The target is the Peptidase C16 domain of replicase polyprotein 1a from human coronavirus 229E.

Target sequence: VNSIFDIETVDVKHDVSPFEMPFEELNGLKILKQLDNNCWVNSVMLQIQLTGILDGDYAMQFFKMGRVAKMIERCYTAEQCIRGAMGDVGLCMYRLLKDLHTGFMVMDYKCSCTSGRLEESGAVLFCTPTKKAFPYGTCLNCNAPRMCTIRQLQGTIIFVQQKPEPVNPVSFVVKPVCSSIFRGAVSCGHYQTNIYSQNLCVDGFGVNKIQPWTNDALNTICIKDADYNAKVEISVTPIKNTVDTTPKEEFVV

Starting minibinder sequence: MSIRITVKQDARLYRELLKEKAEKIEKKGNLSDGEKKAVEKIEKLWEALENGDTSVTVDQVFAVL

Predicted starting complex, target first:
């Protein structure tokens, strides 16, 4: 004899998302527990929480209420990989955030033929926000790298290193709020998140002291609500050089 | 001294950046000779990375970005 109660208990369908993951809370942050190579997702989501860069996003509203699956699914969609696979924090951050214009950077530059000013607007920029000069972009006239120094930095920007290398954070024009650190070989390494405001490093295993920067993969440097202006200096750069007239599309998508 | 792009996962990011740069330039339309030359360099680097060419360096990639 078949019971209606047996039917109702068996037929209760939970279409549990494969992206629903257990988490702990620490100081208002949701930290995924380590499972299925999710350390990169955890670092991406920690950096998004710490910067607030997606606070207006609908899926992030559910994440904040403890319904984490939708935002985690977006990370796997952005990386074009499945649960259990190791993703890249820098590529994921770029793909999630590339259409946002949460930050603004002004640089003075020199190349082999001229000098000028370059402006970038976006959420993810590929450089290290240091006080010293760095290559950024190419002069379309002479095809040499533009050697840039940061003049102004405003808003919220995720910086991704151009190349794997340890850096000294004291050399940055502003203090980062957090950073993703990768340690080990690409296929068997581990991501952690340095949270500089709390002087902690966090991953799915727990809390540790701040970790040193590595050269094993590209690290991220997250800057929130920056309002940096370089000191006015007596310029040795000719002011009558051609102003950089690069197409505005280099700033705007 | 330049760092070579020898890890498949790193190549994915650099290929993505190269692709986005070329598309941004081409979206402008009516490209100058300098812009056409830039796109050609970008496409050659993109193809080299796609084919697993381990002689491509990070500096070469960022020189065209």
């Amino acid at each position: 004899v078949n019971s209606i109660f047996d039917i109702e208990t068996v037929d209760v369908k939970h279409d549990v998302s494969p992206f629903e993951m257990p988490f702990e809370e620490l100081n208002g942050l949701k930290i995924l527990k380590q499972l299925d190579n999710n350390c990169w997702v955890n670092s991406v989501m920690l950096q998004i929480q710490l910067t607030g860069i997606l606070d207006g996003d609908y899926a992030m509203q559910f994440f904040k209420m403890g319904r984490v699956a939708k935002m985690i699914e977006r990370c796997y969609t952005a990386e074009q990989c499945i649960r259990g696979a190791m993703g890249d924090v820098g590529l994921c951050m770029y793909r999630l955030l590339k259409d946002l214009h949460t930050g603004f950077m002004v640089m003075d530059y020199k190349c082999s033929c001229t000098s000028g000013r370059l402006e970038e607007s976006g959420a993810v920029l590929f450089c290290t926000p240091t006080k010293k000069a760095f290559p950024y972009g190419t002069c379309l006239n002479c095809n040499a790298p533009r050697m840039c120094t940061i003049r102004q930095l405003q808003g919220t920007i995720i910086f991704v290193q151009q190349k794997p290398e340890p850096v000294n954070p004291v050399s940055f024009v502003v203090k980062p709020v957090c950073s993703s650190i990768f340690r080990g070989a690409v296929s068997c390494g581990h991501y952690q998140t340095n949270i500089y405001s709390q002087n902690l490093c966090v991953d799915g295993f727990g809390v540790n002291k701040i970790q040193p920067w590595t050269n094993d993969a590209l690290n991220t440097i997250c800057i929130k609500d920056a309002d940096y202006n370089a000191k006015v200096e007596i310029s040795v750069t000719p002011i009558k050089n051609t102003v950089d007239t690069t197409p505005k599309e280099e700033f705007v998508v | 001294m330049s760092i070579r792009i020898t890890v498949k996962q790193d190549a994915r990011l650099y290929r993505e950046l190269l692709k986005e740069k070329a598309e941004k330039i081409e979206k402008k339309g009516n490209l100058s000779d300098g812009e056409k030359k830039a796109v050609e360099k970008i496409e050659k680097l993109w193809e080299a990375l796609e084919n697993g060419d381990t002689s491509v360096t990070v500096d070469q990639v960022f020189a065209v970005l």

All structures and binding effects described here are predictions, yet to be tested by experiment.

The first round makes the change E20→L in helix 1 of the binder, where the glutamate rests against the target's Y94 and forms a salt bridge with its K98. The variant underperforms the starting sequence in silico by a wide margin and cannot be placed reliably on the target. Leucine could still lie against an aromatic ring but cannot pair with lysine, so the missing carboxylate is the likely cause.

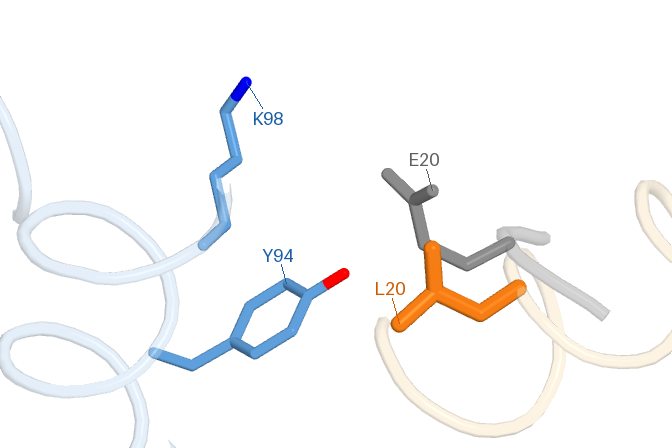
E20→L beside target Y94 and K98, with the old side chain in gray, the new one in orange and target residues in blue. Dashes in these pictures mark polar contacts in a single prediction; a bond that most other predictions lack is treated as absent in the text.

The second round combines Y14→I and E16→K in helix 1. Y14 hydrogen-bonds to the backbone of target Q162, while E16 contacts target L91 and Y94 and pairs with R95. Together the changes fall far short of the parent sequence (the best design so far), and no dependable bound structure emerges. Isoleucine lacks the hydroxyl and lysine may repel R95, though the two effects cannot be separated.

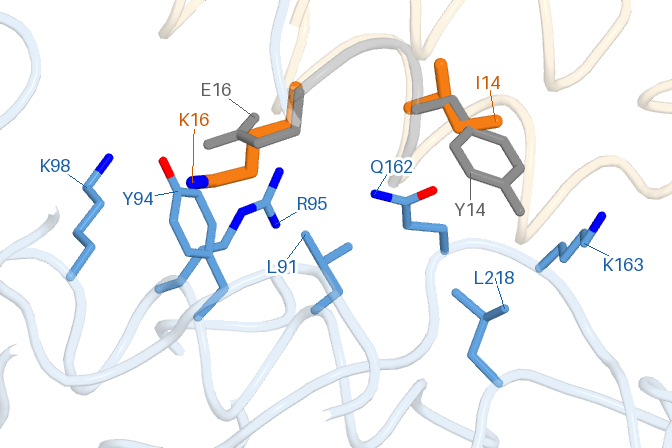
Y14→I and E16→K, overlaid on the parent pose, near target L91, Y94, R95 and Q162.

Next come K28→R in helix 1 and A38→R in helix 2. K28 has no persistent partner on the target, and A38 only grazes target L140. Computed performance is essentially unchanged, so the parent sequence stays. Neither arginine finds a lasting contact, suggesting that both positions lie outside the working interface.

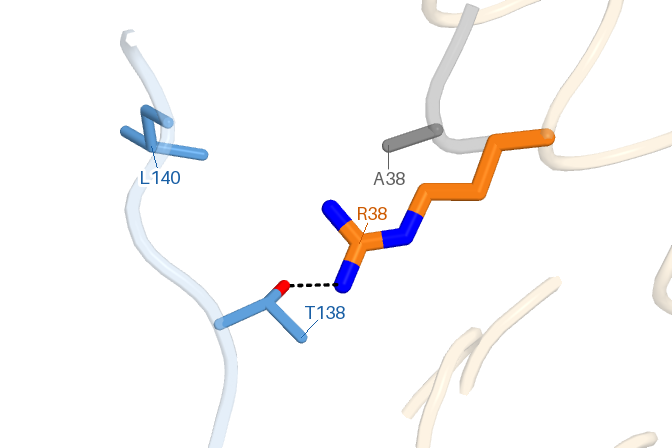
A38→R with target T138 and L140.

Round four pairs R12→Y in helix 1 with D59→Y in helix 3. R12 engages target E79 through a salt bridge and a hydrogen bond to its backbone, and lies against target L91, near the like charge of R95. D59 merely brushes target K163. The variant underperforms severely in silico, and its binding mode is uncertain. Loss of the arginine's richer interactions is a plausible explanation, but the other change may contribute.

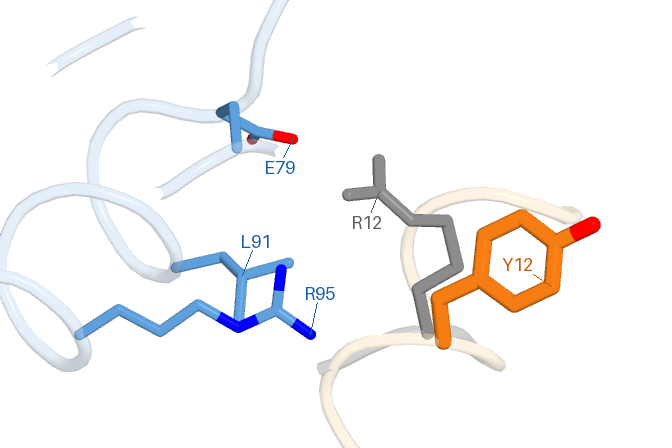
R12→Y, overlaid on the parent pose, with target E79, L91 and R95.

In round five, R12→Q alone replaces this partner of target E79. The result is a clear underperformance in silico, without a trustworthy placement. Glutamine can donate hydrogen bonds but is shorter and neutral, which suggests that arginine's charge and reach outweigh any repulsion from target R95.

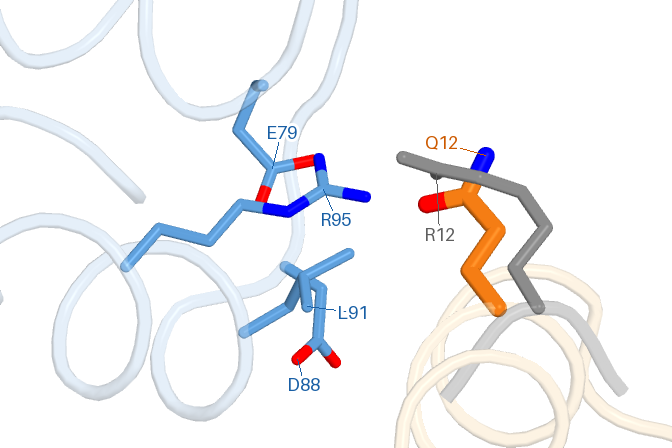
R12→Q among target E79, D88, L91 and R95.

Round six introduces L17→S in helix 1, where leucine sits against the rings of target Y94 and F126. Serine trails the parent sequence by far in silico and yields no well-defined complex. A small polar side chain probably leaves this aromatic surface poorly covered.

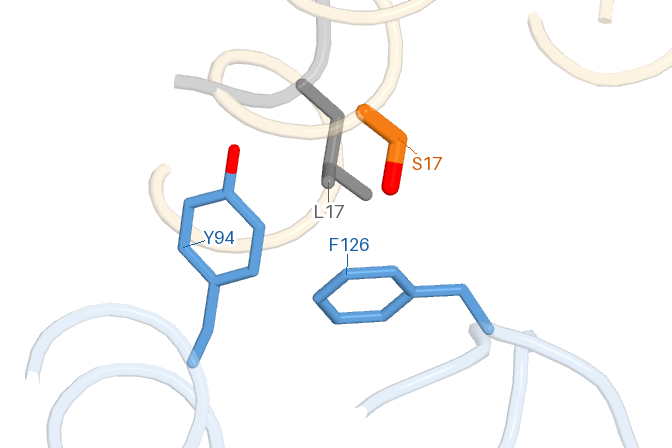
L17→S with target Y94 and F126.

Round seven makes the change V7→N in the loop before helix 1, where valine touches target V186. The variant outperforms the starting design in silico and becomes the parent sequence. N7 hydrogen-bonds to the backbone of target D216, and binder Y14 gains contact with target L218. The amide may help by giving the loop a directional attachment that valine's side chain cannot offer.

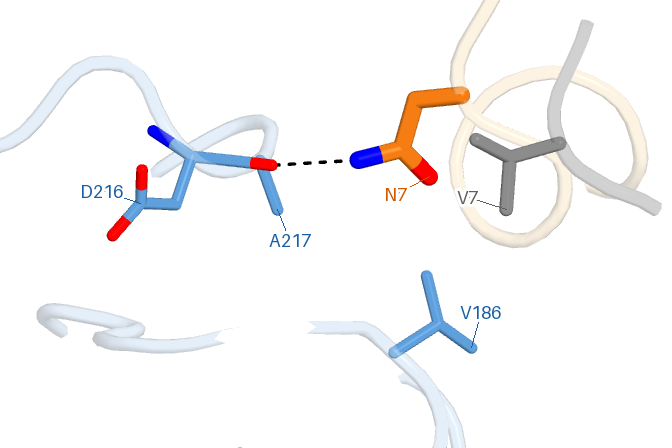
V7→N near target V186, D216 and A217.

Round eight, E20→D, shortens by one methylene the side chain that meets target Y94 and K98. It greatly outperforms the parent sequence in silico and is carried forward. Aspartate retains the packing and the salt bridge while adding a hydrogen bond to Y94, although the contacts gained in the previous round disappear. The shorter acid probably presents its carboxylate well to both partners, with less flexibility to lose on binding.

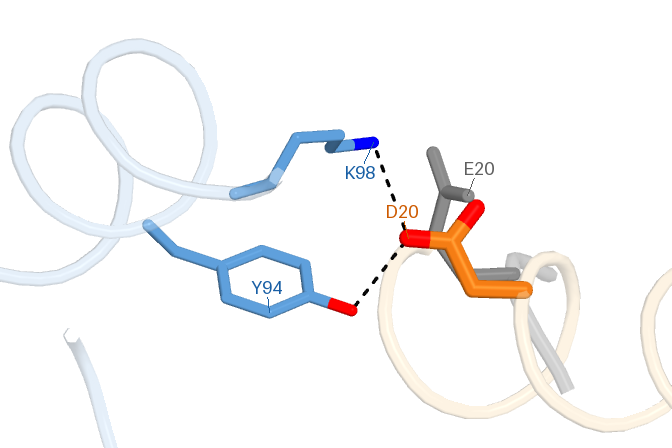
E20→D with target Y94 and K98.

Round nine brings together R12→S, L13→R and V58→L. In the parent sequence, R12 pairs with target E79, its neighbour L13 lies against target L91 and F126, and V58 in helix 3 meets target Q162 and K163. The combination underperforms heavily in silico. The binder shifts, and R13 takes over the E79 salt bridge, leaving F126 and approaching the positive target R95. S12 and L58 make only glancing contacts, while binder I3, Q9 and D10 lose packing. Moving the arginine along the helix may cost a hydrophobic anchor, but no single change is isolated.

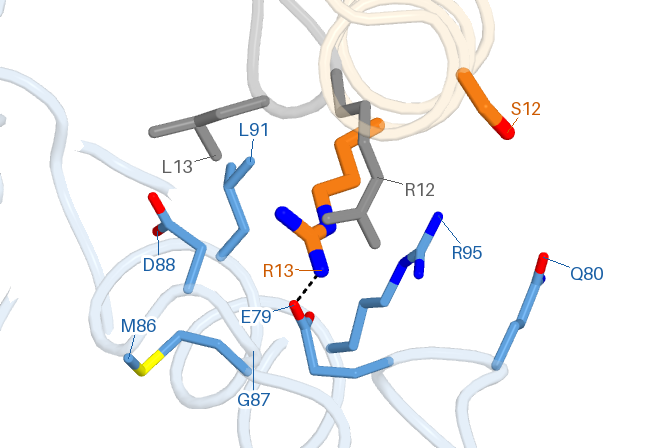
R12→S and L13→R with target residues including E79, D88, L91 and R95.

The tenth round tests Y14→V, replacing the tyrosine that hydrogen-bonds to the backbone of target Q162. Predicted performance drops far below that of the parent sequence. Valine makes no sustained contact, and although binder N7 regains its bond to target D216, binder Q9 and F62 lose contacts with target M86 and Y136, respectively. Like the isoleucine tried earlier, valine is β-branched and lacks a hydroxyl, so it probably cannot supply tyrosine's reach or hydrogen bonding.

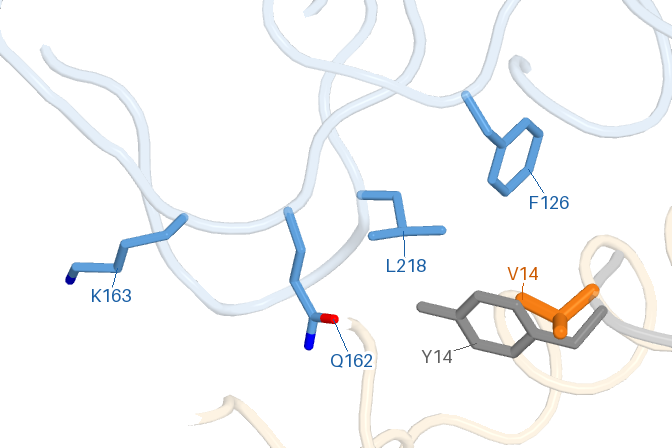
Y14→V near target F126, Q162, K163 and L218.

Round eleven combines M1→G, D59→W and F62→Y. M1 has no stable contact and D59 only skims target P135, whereas F62 in helix 3 lies against target F126, Y136 and Q162 and shares a backbone hydrogen bond with G137. This variant outperforms the parent sequence in silico, and all three changes are kept. W59 spreads over target P135, P145 and M147. Y62 preserves most of the phenylalanine's contacts, exchanging Y136 for P135, and G1 scarcely reaches target K163. The bond from binder N7 to target D216 also returns. The indole's cover of a nonpolar patch is an attractive explanation, although the gain belongs to the set as a whole.

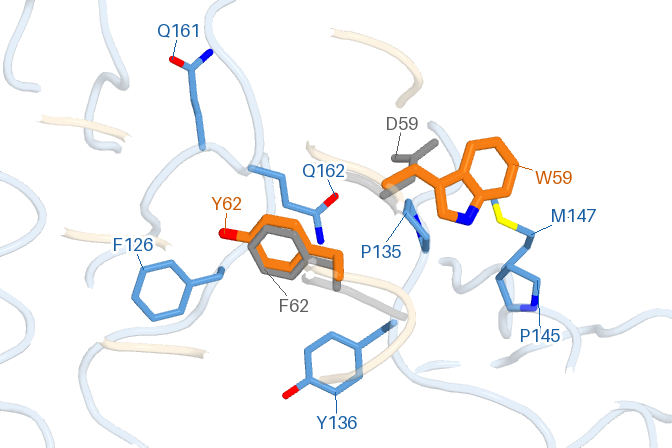
D59→W and F62→Y with target residues including F126, P135, P145, M147 and Q162.

In round twelve, L17→F alters the residue lying against target Y94 and F126. The variant underperforms sharply in silico, and its position on the target is unresolved. Taken with the serine result, this suggests that the site requires a particular size and shape as well as hydrophobicity, and that a rigid ring crowds it.

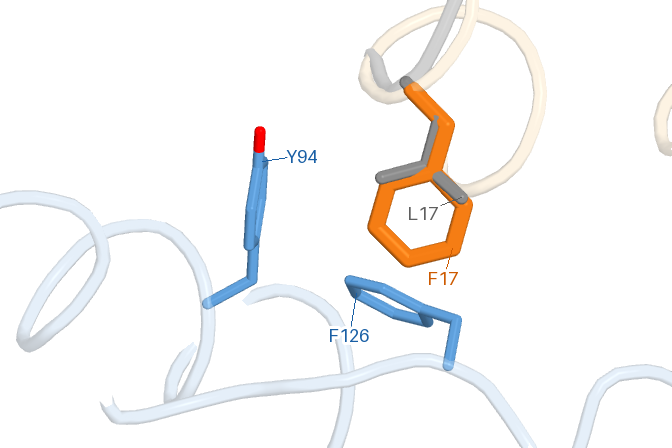
L17→F, overlaid on the parent pose, with target Y94 and F126.

Round thirteen couples R12→T with A63→G. R12 still holds target E79, and the backbone of A63 in helix 3 hydrogen-bonds to target T138. In silico the pair lags far behind the parent sequence, with no credible docked arrangement. Threonine cannot form the salt bridge, and glycine may loosen the helix, so either could be responsible.

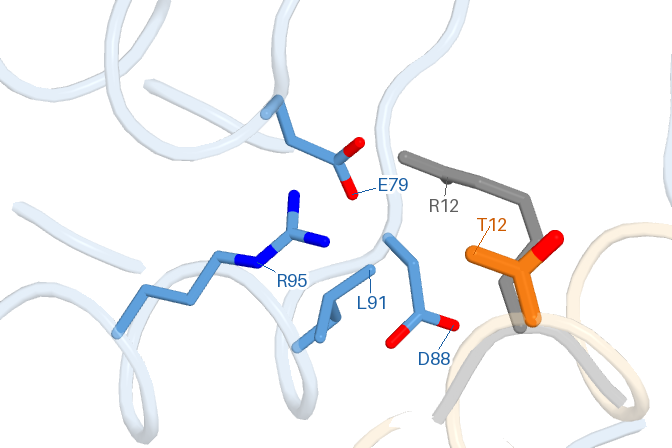
R12→T, overlaid on the parent pose, with target E79, D88, L91 and R95.

Round fourteen makes the single change R12→I, at the position contacting target E79 and L91. It strongly underperforms in silico, leaving the bound geometry in doubt. Isoleucine might preserve nonpolar contact with L91, but that apparently cannot substitute for a long side chain carrying a positive charge to E79.

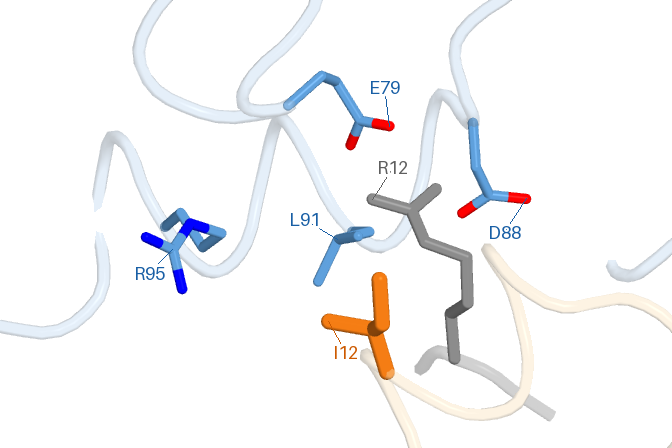
R12→I among target E79, D88, L91 and R95.

Round fifteen changes adjacent residues, Y62→Q and A63→L. Y62 contacts target F126, P135 and Q162 and bonds through its backbone to G137, as A63 does to target T138. The computed result is a large underperformance. Q62 retains only faint contacts, while L63 keeps a hydrogen bond to T138, loses the backbone-to-backbone one, and reaches target P145. Removing the aromatic ring may unseat this end of the helix, though it is not tested alone.

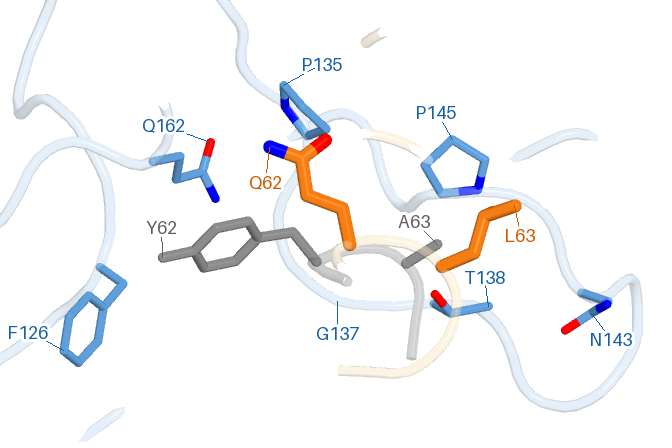
Y62→Q and A63→L with target residues including F126, P135, T138, P145 and Q162.

Round sixteen pairs A63→L with V58→E. The alanine bonds to target T138, and the valine rests on target Q162 and K163. The variant outperforms the parent sequence in silico and replaces it. E58 forms a salt bridge with K163, L63 adds contact with target P145 while preserving the bonds to T138, and binder L65 settles against target F126. Both charge pairing and extra packing may contribute. Because leucine is tolerated here, Y62→Q becomes the likelier cause of the preceding loss.

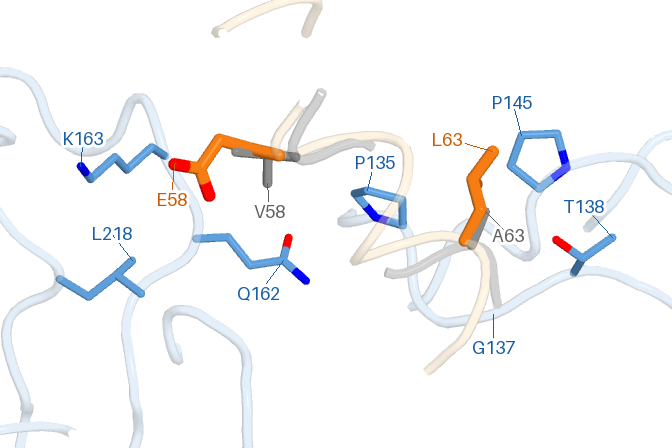
V58→E and A63→L with target residues including T138, P145, Q162 and K163.

Round seventeen introduces N7→T and D20→Q. N7 touches target V186 and bonds to the backbone of D216, while D20 engages target Y94 and K98. The variant underperforms markedly in silico, falling far enough that its bound structure is also uncertain. Glutamine removes the charge facing K98, consistent with the earlier leucine result, but threonine may also fail to reach D216.

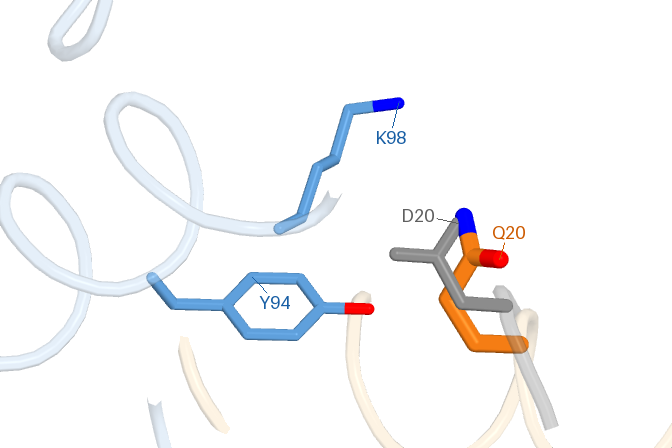
D20→Q with target Y94 and K98.

Round eighteen combines D10→F, E16→H and G34→E. D10 in helix 1 pairs with target K163, contacts A217 and L218, and bonds to the L218 backbone, despite lying near the acidic target D88. E16 now forms salt bridges with target R95 and K98, and G34 in helix 2 just grazes target L140. These changes leave the variant far below the parent sequence in silico, with no reliable complex. Removing two acids that face basic residues is a likely cause, although individual contributions are unknown.

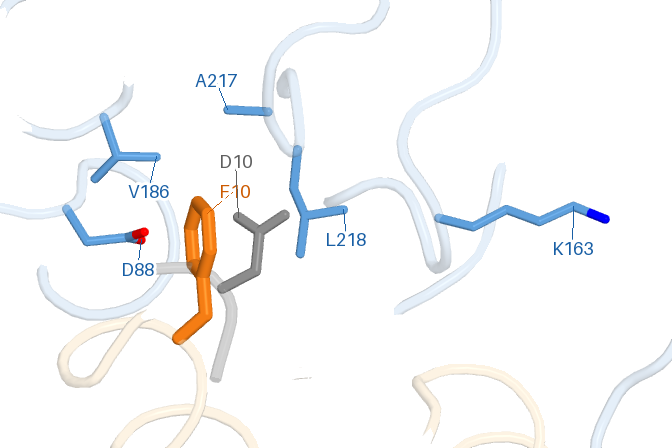
D10→F among target D88, K163, V186, A217 and L218.

The best design overall is the variant from round sixteen, which carries M1→G, V7→N, E20→D, V58→E, D59→W, F62→Y and A63→L. It far outperforms the starting sequence in silico, and its interface is predicted with confidence.

Final sequence: GSIRITNKQDARLYRELLKDKAEKIEKKGNLSDGEKKAVEKIEKLWEALENGDTSVTEWQVYLVL

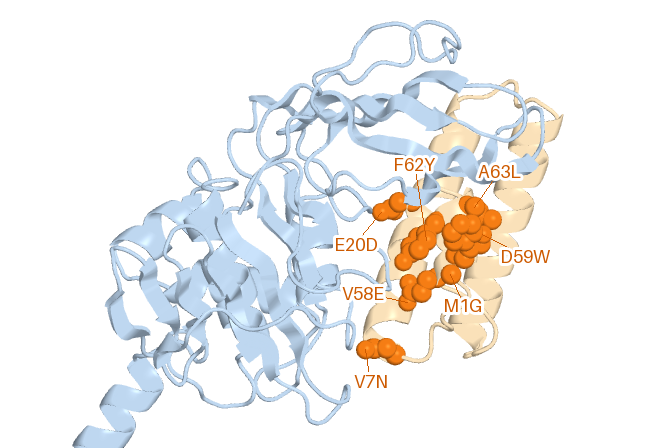
The final complex, with the target in pale blue, the binder in pale orange and side chains that differ from the start as orange spheres.

The predictions favor a binder whose first helix surrounds a hydrophobic centre with complementary charges. Binder L13 and L17 cover the target surface formed by L91, Y94 and F126, with leucine preferred at position 17 over both serine and phenylalanine. Around them, the preferred residues are arginine at 12 for target E79, tyrosine at 14 near target Q162 and L218, and an acid at 20, preferably aspartate, for target Y94 and K98. Acids at 10 and 16 also appear useful against target K163, R95 and K98, though that evidence comes from combined changes. In the preceding loop, asparagine at 7 is favored over valine and can bond to the target backbone.

In helix 3, again judging from combined changes, the predictions favor glutamate at 58 beside target K163, tryptophan at 59 and leucine at 63 over the target's P135 and P145 patch, and an aromatic residue at 62, with the backbone bonds to target G137 and T138 intact. They disfavor neutralizing or reversing the paired charges of helix 1, placing polar or charged residues in its hydrophobic centre, and replacing the aromatic residues at 14 and 62 with smaller side chains.